The starting design is a nanobody (VHH) of 120 residues, and it has no well-defined modelled position on its target, a STAS/SEC14 domain-containing protein from Burkholderiales. All structures and binding changes here are computed predictions, not measurements.

Target sequence: MNEQVWVECVGDLIVARMRGTVSAQVLQDCQERVVTLARDSGRERVLYDALEMDPPSVDLTFEQRKLDAALGGLRLRRAIVVPNSRLAYLARLAFGEGEYRVFYSDMVAAVKWLSGSLPGV

Starting nanobody: QVQLQESGGGLVQPGGSLRLSCAASGSILLILQSGWYRQAPGKQREQVATISFTGITNYADSVKGRFTISRDNAKNTVYLQMNSLKPEDTAVYYCNARAFSLSGRIRTSWGQGTQVTVSS

Structure prediction before any mutation:
């Protein structure tokens, strides 16, 4: 088992935590687990915790962008929490469309933003 | 470490009311979910009510319409208003919380419990 990815439901959130240097397979595994939990539980809010993640390559950020685009009709609000400005820039490449927001080391702000009303009601 | 302190238990007659409180303290970044559970003698601990960070509540069927969970996020305190109490509500009531600690990890914490006794 690779201890680089943890995905679980907590309250109304799906929490996905990544750490270290991740491969494309780890990204795919993470995304599949997020989608499965969202479909099975009906949760619409995802917290991606990248505080301990090493900066991915540009190729990997585009791989995540493809995975994010292939949500299969799920409408997910996603907060991405990153440790520094380099990872913030890369996260914006990886999540360029839909409802998402990048937070610089601010877990409280991320969860508060996730708690707001979902648009499109 | 997150520490939980229950209060508000006691002895009450059938049909009476009690309000339980659960105050959280310690190294807390954010509480994501809170809940109340109970355990009667000789029985397994059961979920009574939960409340999410967005305010979504869930209740056991046996308490729906009689119990109300609520919270005050500024005080990190969760409440259980128990109305129309019945002898079968007699139990030790425990609160729990799932929270981000200051280390950034999600941890589950339990209180020590508070006794609720409903008897004539």
């Amino acid at each position: 088992m690779n201890e680089q990815v943890w995905v679980e439901c907590v309250g109304d959130l799906i929490v996905a935590r990544m750490r270290g240097t991740v491969s494309a397979q780890v990204l795919q595994d993470c995304q599949e687990r997020v989608v499965t939990l969202a479909r099975d539980s009906g949760r619409e809010r995802v917290l991606y915790d990248a505080l301990e993640m090493d900066p991915p390559s540009v190729d990997l950020t585009f791989e995540q962008r493809k995975l994010d685009a292939a949500l299969g009709g799920l409408r997910l609000r996603r907060a991405i929490v990153v440790p520094n400005s380099r990872l913030a820039y890369l996260a914006r490449l990886a999540f360029g469309e839909g409802e998402y927001r990048v937070f610089y080391s601010d877990m409280v702000a991320a969860v508060k933003w996730l708690s707001g009303s979902l648009p499109g009601v | 470490q997150v520490q939980l302190q229950e209060s508000g238990g006691g002895l009450v007659q059938p049909g009476g009311s009690l309000r339980l409180s659960c105050a959280a303290s310690g190294s807390i970044l954010l509480i994501l979910q809170s809940g109340w559970y109970r355990q009667a003698p000789g029985k397994q601990r059961e979920q009574v009510a939960t409340i999410s960070f967005t305010g979504i509540t869930n209740y056991a069927d046996s308490v729906k319409g009689r119990f109300t969970i609520s919270r005050d996020n500024a005080k990190n305190t969760v409440y259980l208003q128990m109305n129309s109490l019945k002898p079968e509500d007699t139990a030790v009531y425990y609160c729990n919380a799932r929270a981000f600690s200051l280390s950034g990890r999600i941890r589950t914490s339990w209180g020590q419990g508070t006794q609720v006794t409903v008897s004539s």

Numbering runs sequentially along each chain rather than following an antibody scheme. Substitutions are always in the binder, and each mutant is built on and compared with the incumbent, the best design so far.

The first mutant combines L30M in CDR1, S52E in CDR2 and I106N in CDR3, with no reliable starting contacts to consult. This variant is predicted to bind the target worse. It also lacks a settled pose, so no single substitution can be blamed.

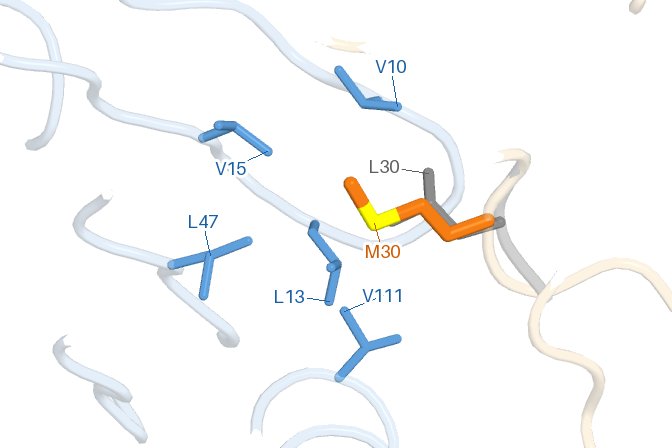
L30M near target V10, L13 and V111, with the old binder laid onto the new pose; the old side chain is gray, the new one orange and target residues blue. In every panel, a dashed line is a polar contact in that particular model; some don't hold up in repeat predictions, and the text doesn't count them.

F53L in CDR2 comes with R98E and R105Y in CDR3, again replacing residues with no known partners. The binder is modelled to hold the target more loosely. Two positive charges go and a negative one arrives, but the placement is too uncertain to explain the loss.

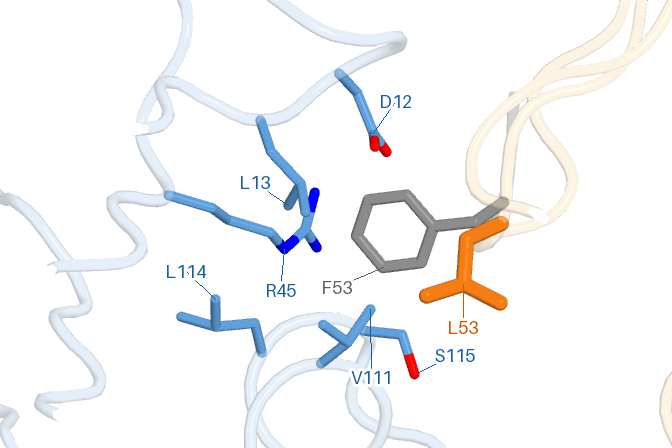
F53L with target D12, L13, V111 and S115.

G104N gives a side chain to a CDR3 glycine that has no established contact. The predicted verdict is improved binding, and this mutant becomes the incumbent. A definite pose emerges, with N104 against target L51. The added contact may help, as may restricting a flexible loop.

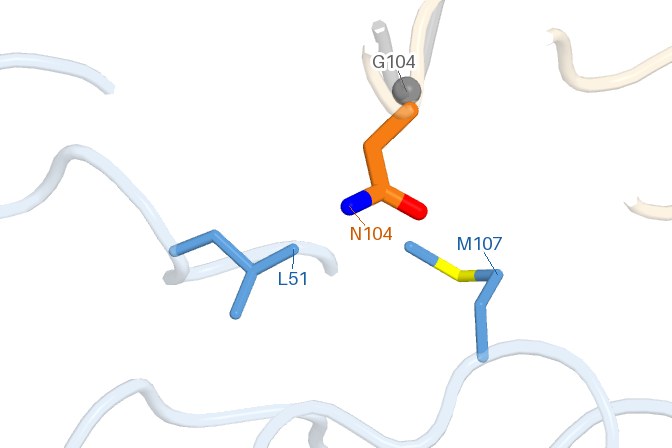
G104N with target L51 and M107.

L32I alters a CDR1 leucine that rests on target V10 and V111. The variant is predicted to bind worse, and the pose becomes uncertain. Isoleucine is equally hydrophobic but branches nearer the backbone, which suggests that shape matters here.

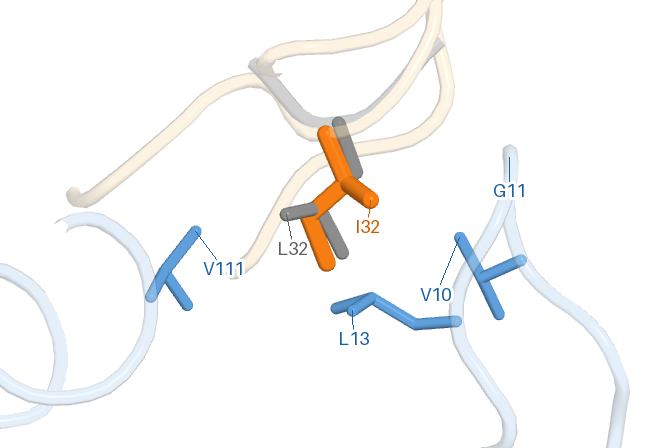
L32I with target V10, G11, L13 and V111.

R98E reverses the charge of a CDR3 arginine that forms a salt bridge with target E8 and lies against V10. The modelled hold is looser, with no dependable pose. Glutamate would plausibly repel E8 while covering less of the valine.

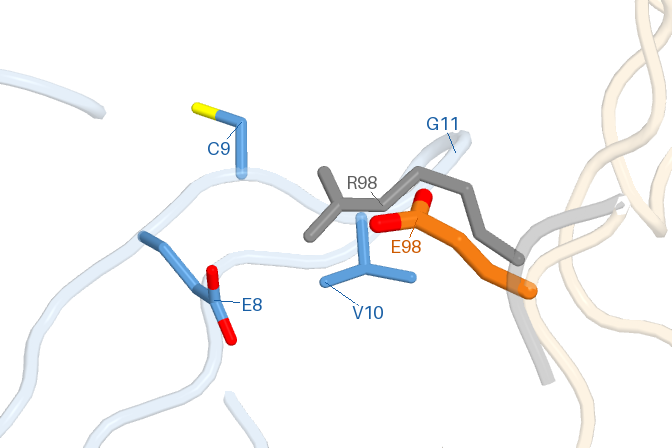
R98E with target E8, C9, V10 and G11.

L32W, N104W and R105E arrive together. In the incumbent, L32 meets target V10 and V111, N104 meets target L51, and R105 pairs with target E52 while pressing on the like-charged R17. The predicted verdict is greatly reduced binding, and the pose is lost. Tryptophan crowding or repulsion from target E52 could each contribute.

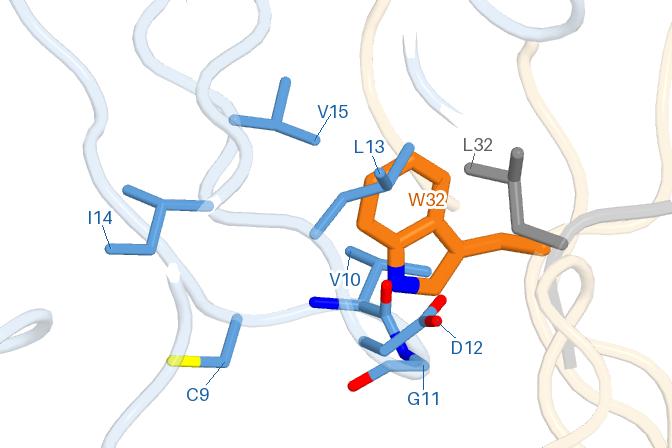
L32W beside target residues C9 to V15, with the variant laid onto the earlier design's pose.

I106L changes a CDR3 isoleucine that sits on target V15. The variant is predicted to bind far better and takes over as incumbent. L106 only grazes target E8, V10 and V15, and binder R105 stops packing against target R17. Such light contacts do not explain so large a gain, though leucine may let the loop settle more comfortably.

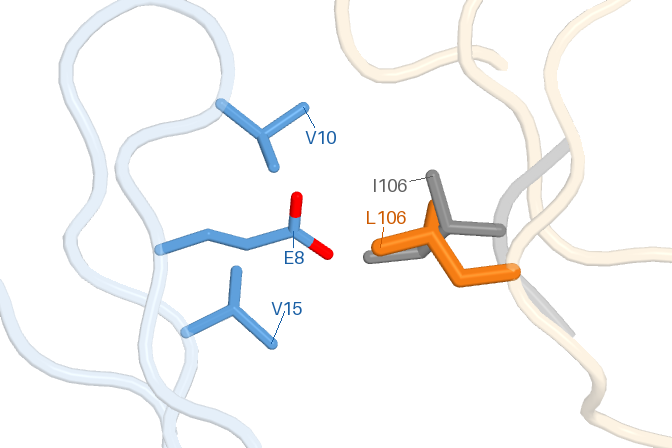
I106L with target E8, V10 and V15.

T54S removes a methyl group from a CDR2 threonine that hydrogen-bonds to target D12 and touches S115. The binder is modelled to hold more tightly, so S54 is carried forward. Serine keeps both interactions. The hydroxyl appears sufficient, but the contacts leave the improvement unexplained.

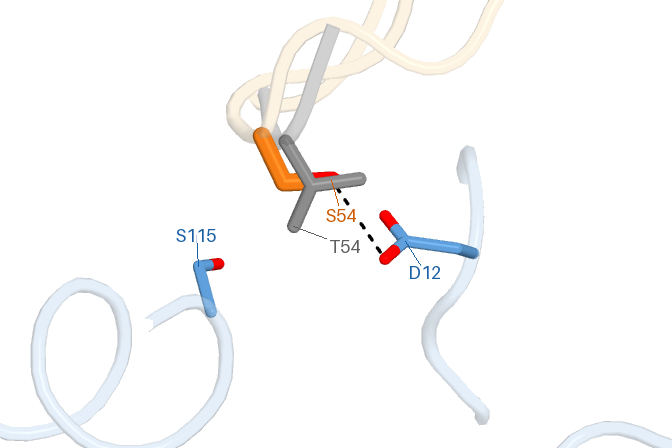
T54S with target D12 and S115.

L29N puts a polar residue in CDR1 where leucine leans on target V108. The predicted verdict is essentially unchanged binding, and the incumbent stays. N29 just brushes target M107 and V108, binder L30 and N104 gain contact with that methionine, and binder S54 leaves target S115. These shifts may offset one another.

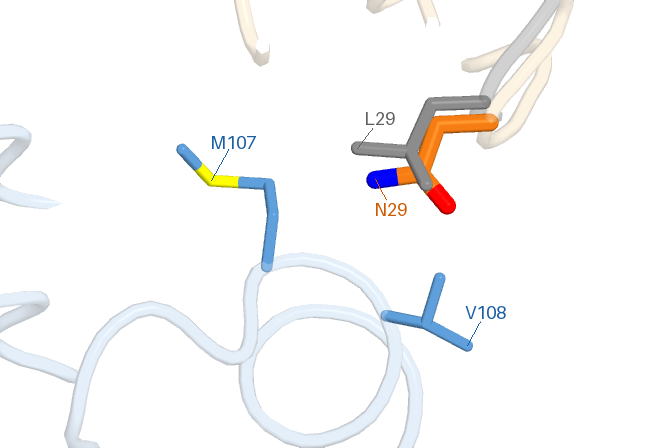
L29N with target M107 and V108.

R105H replaces an arginine that now bridges to target E52 while lying near the positive R19. The variant is predicted to bind about as well and is not kept. Histidine hardly reaches E52, but being mostly neutral it avoids repelling R19, so the two effects may cancel.

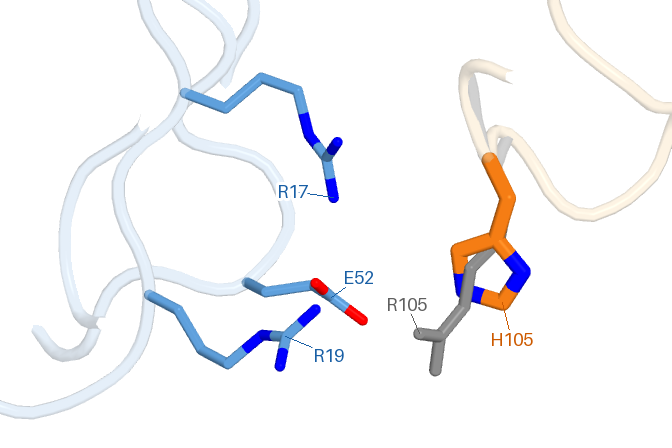
R105H with target R17, R19 and E52.

The next mutant carries S52A, F53E and L106I. Binder S52 touches target G11 and hydrogen-bonds to D12, F53 covers target V111, K112 and S115, and L106 skims target E8, V10, V15 and R17. The modelled hold is looser.

A52 keeps the glycine contact but loses the hydrogen bond. E53 still touches target V111, forms a salt bridge with K112 and hydrogen-bonds to S115, while binder R98 gains a bond to the target C9 backbone. I106 returns to target V15, and binder R105 to target R17. Undoing the favorable I106L could alone account for the loss, so the CDR2 substitutions cannot be judged separately.

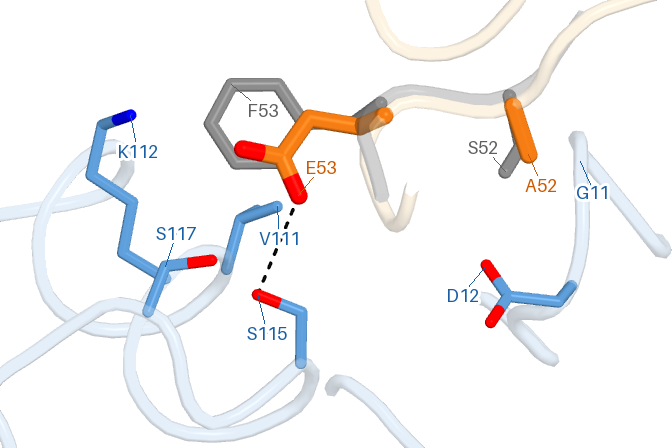
F53E and S52A with target G11, D12, V111, K112 and S115.

R98Y sets an aromatic ring in place of the arginine that engages target E8 and V10. The predicted verdict is reduced binding. Tyrosine keeps V10 but gives up the salt bridge, and binder S54 parts from target S115. New contacts elsewhere apparently fail to compensate: binder Q33 bonds to the target G11 backbone, R105 packs against target E52, and L106 reaches target W6.

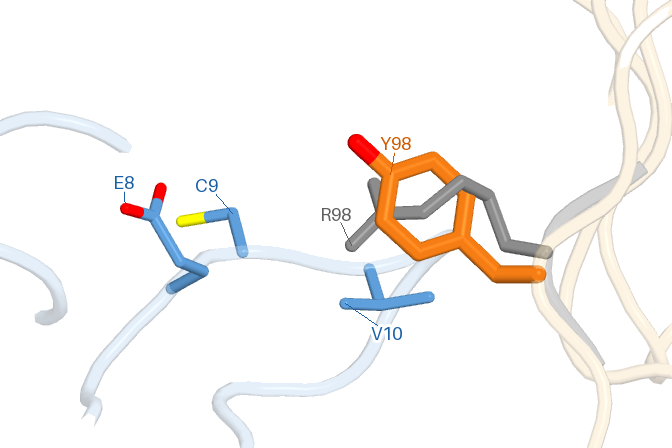
R98Y with target E8, C9 and V10.

F53Y adds a hydroxyl to the ring lying across target V111, K112 and S115. The variant is predicted to bind about as well, so F53 remains. Tyrosine meets the same residues, although binder S54 loses touch with target S115. The ring probably does the work on this helix.

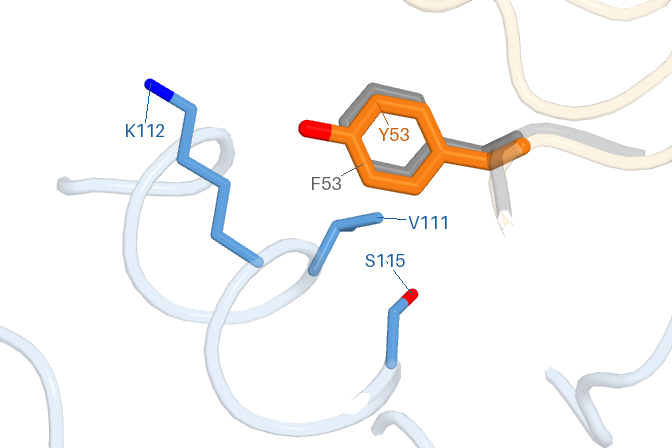
F53Y with target V111, K112 and S115.

L32P and Q33H in CDR1 join I56V in CDR2. The old residues contact target V10 and V111, G11, and D12, respectively. The binder is modelled to hold far more loosely.

P32 keeps target V10 but loses V111, H33 touches target V10 and G11, and V56 scarcely reaches target D12. Binder L29 picks up target M107, but S52 loses target G11 and D12, and F53 loses target S115. Proline may distort CDR1 and unseat CDR2, though its effect is not isolated.

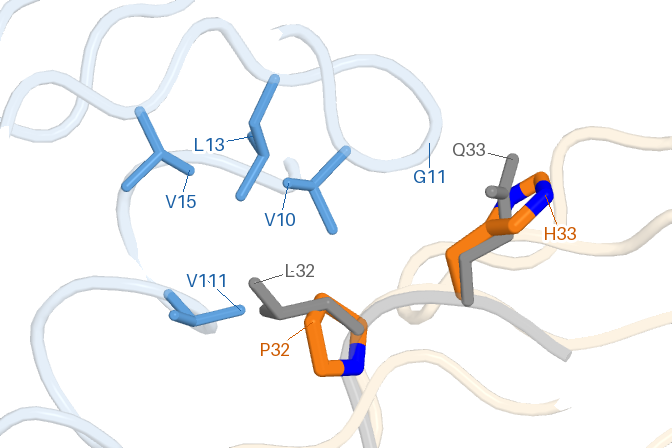
L32P and Q33H with target V10, G11, L13, V15 and V111.

F100L shrinks a CDR3 side chain that lies against target L47 and M107. The predicted verdict is greatly reduced binding. Leucine touches target M107 and V108 but no longer reaches L47. Binder N104 gains target M107 and R105 moves away from target R19, yet neither seems to make up for a ring that spans strand and helix.

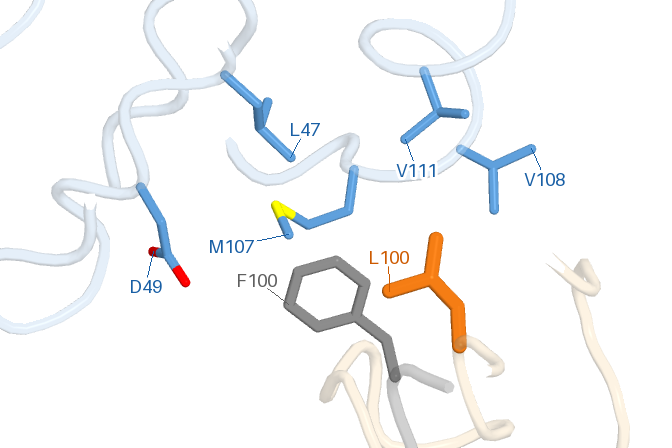
F100L with target L47, D49, M107, V108 and V111.

L30V, R98W and T108S are tested together. L30 rests on target V111, R98 engages target E8 and V10, and binder T108 has no persistent partner. The variant is predicted to bind better and becomes the incumbent.

V30 retains target V111, and S108 still makes no steady contact. W98 lies against target W6 and V10, while binder L106 now packs against target W6 and V15. Unlike tyrosine, the larger ring reaches W6 itself, which may repay the lost salt bridge, but the credit belongs to the combination.

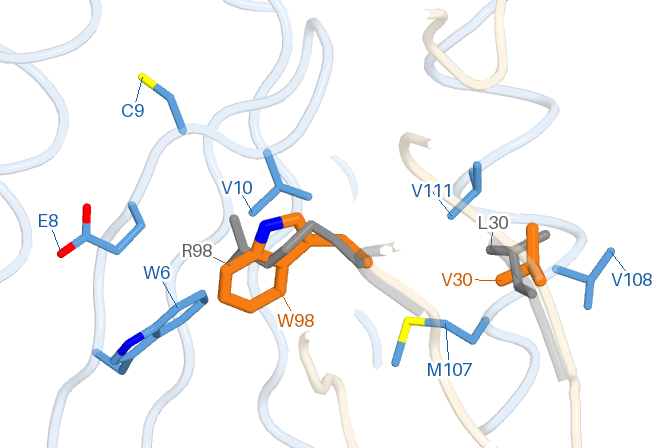
R98W and L30V with target W6, E8, V10, V108 and V111.

V30P, F100L and R105F replace residues that respectively meet target V111, cover target L47 and M107, and pair with target E52 near R19. The modelled hold is far looser, and no reliable pose survives. F100L was already costly alone, so the harm from the other two is uncertain.

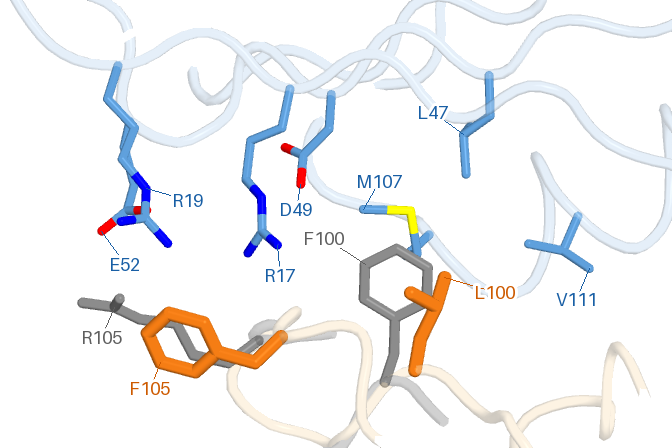
F100L and R105F with target R17, R19, L47, E52 and M107.

The best design overall carries L30V, T54S, R98W, G104N, I106L and T108S. It has a confidently modelled interface and is predicted to bind far better than the start.

Final nanobody: QVQLQESGGGLVQPGGSLRLSCAASGSILVILQSGWYRQAPGKQREQVATISFSGITNYADSVKGRFTISRDNAKNTVYLQMNSLKPEDTAVYYCNAWAFSLSNRLRSSWGQGTQVTVSS

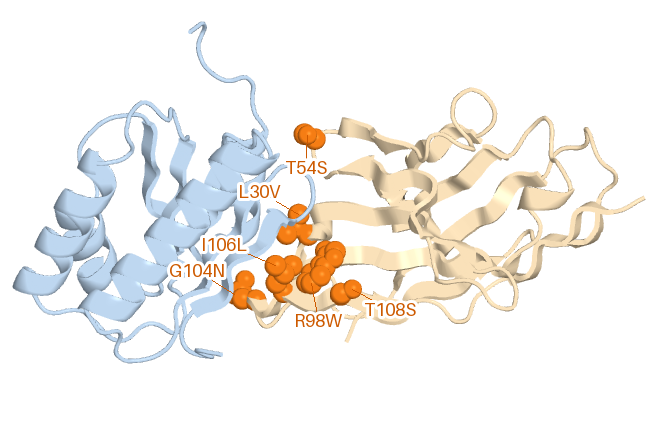
The final complex, with the target pale blue, the binder pale orange and side chains that differ from the start as orange spheres.

The predictions favor a binder that covers the hydrophobic surface formed by the target's strands (W6, V10, L13, V15, L47) and adjoining helix (M107, V108, V111). On the binder, the clearest preferences are phenylalanine at 100, leucine over isoleucine at both 32 and 106, and asparagine over glycine at 104. Tryptophan at 98 is supported in combination with V30 and S108, and either phenylalanine or tyrosine suits 53. At the polar edge, binder S52 and S54 offer small hydroxyl side chains to target D12, with Q33 against target G11 and I56 against target D12. Binder positions 29 and 105 tolerate asparagine and histidine, respectively.

The predictions argue against shrinking F100, reshaping L32, or placing glutamate or tyrosine at 98. Proline in CDR1 is suspect, though it is only tested alongside other substitutions. Here, side-chain shape appears to matter more than preserving every salt bridge.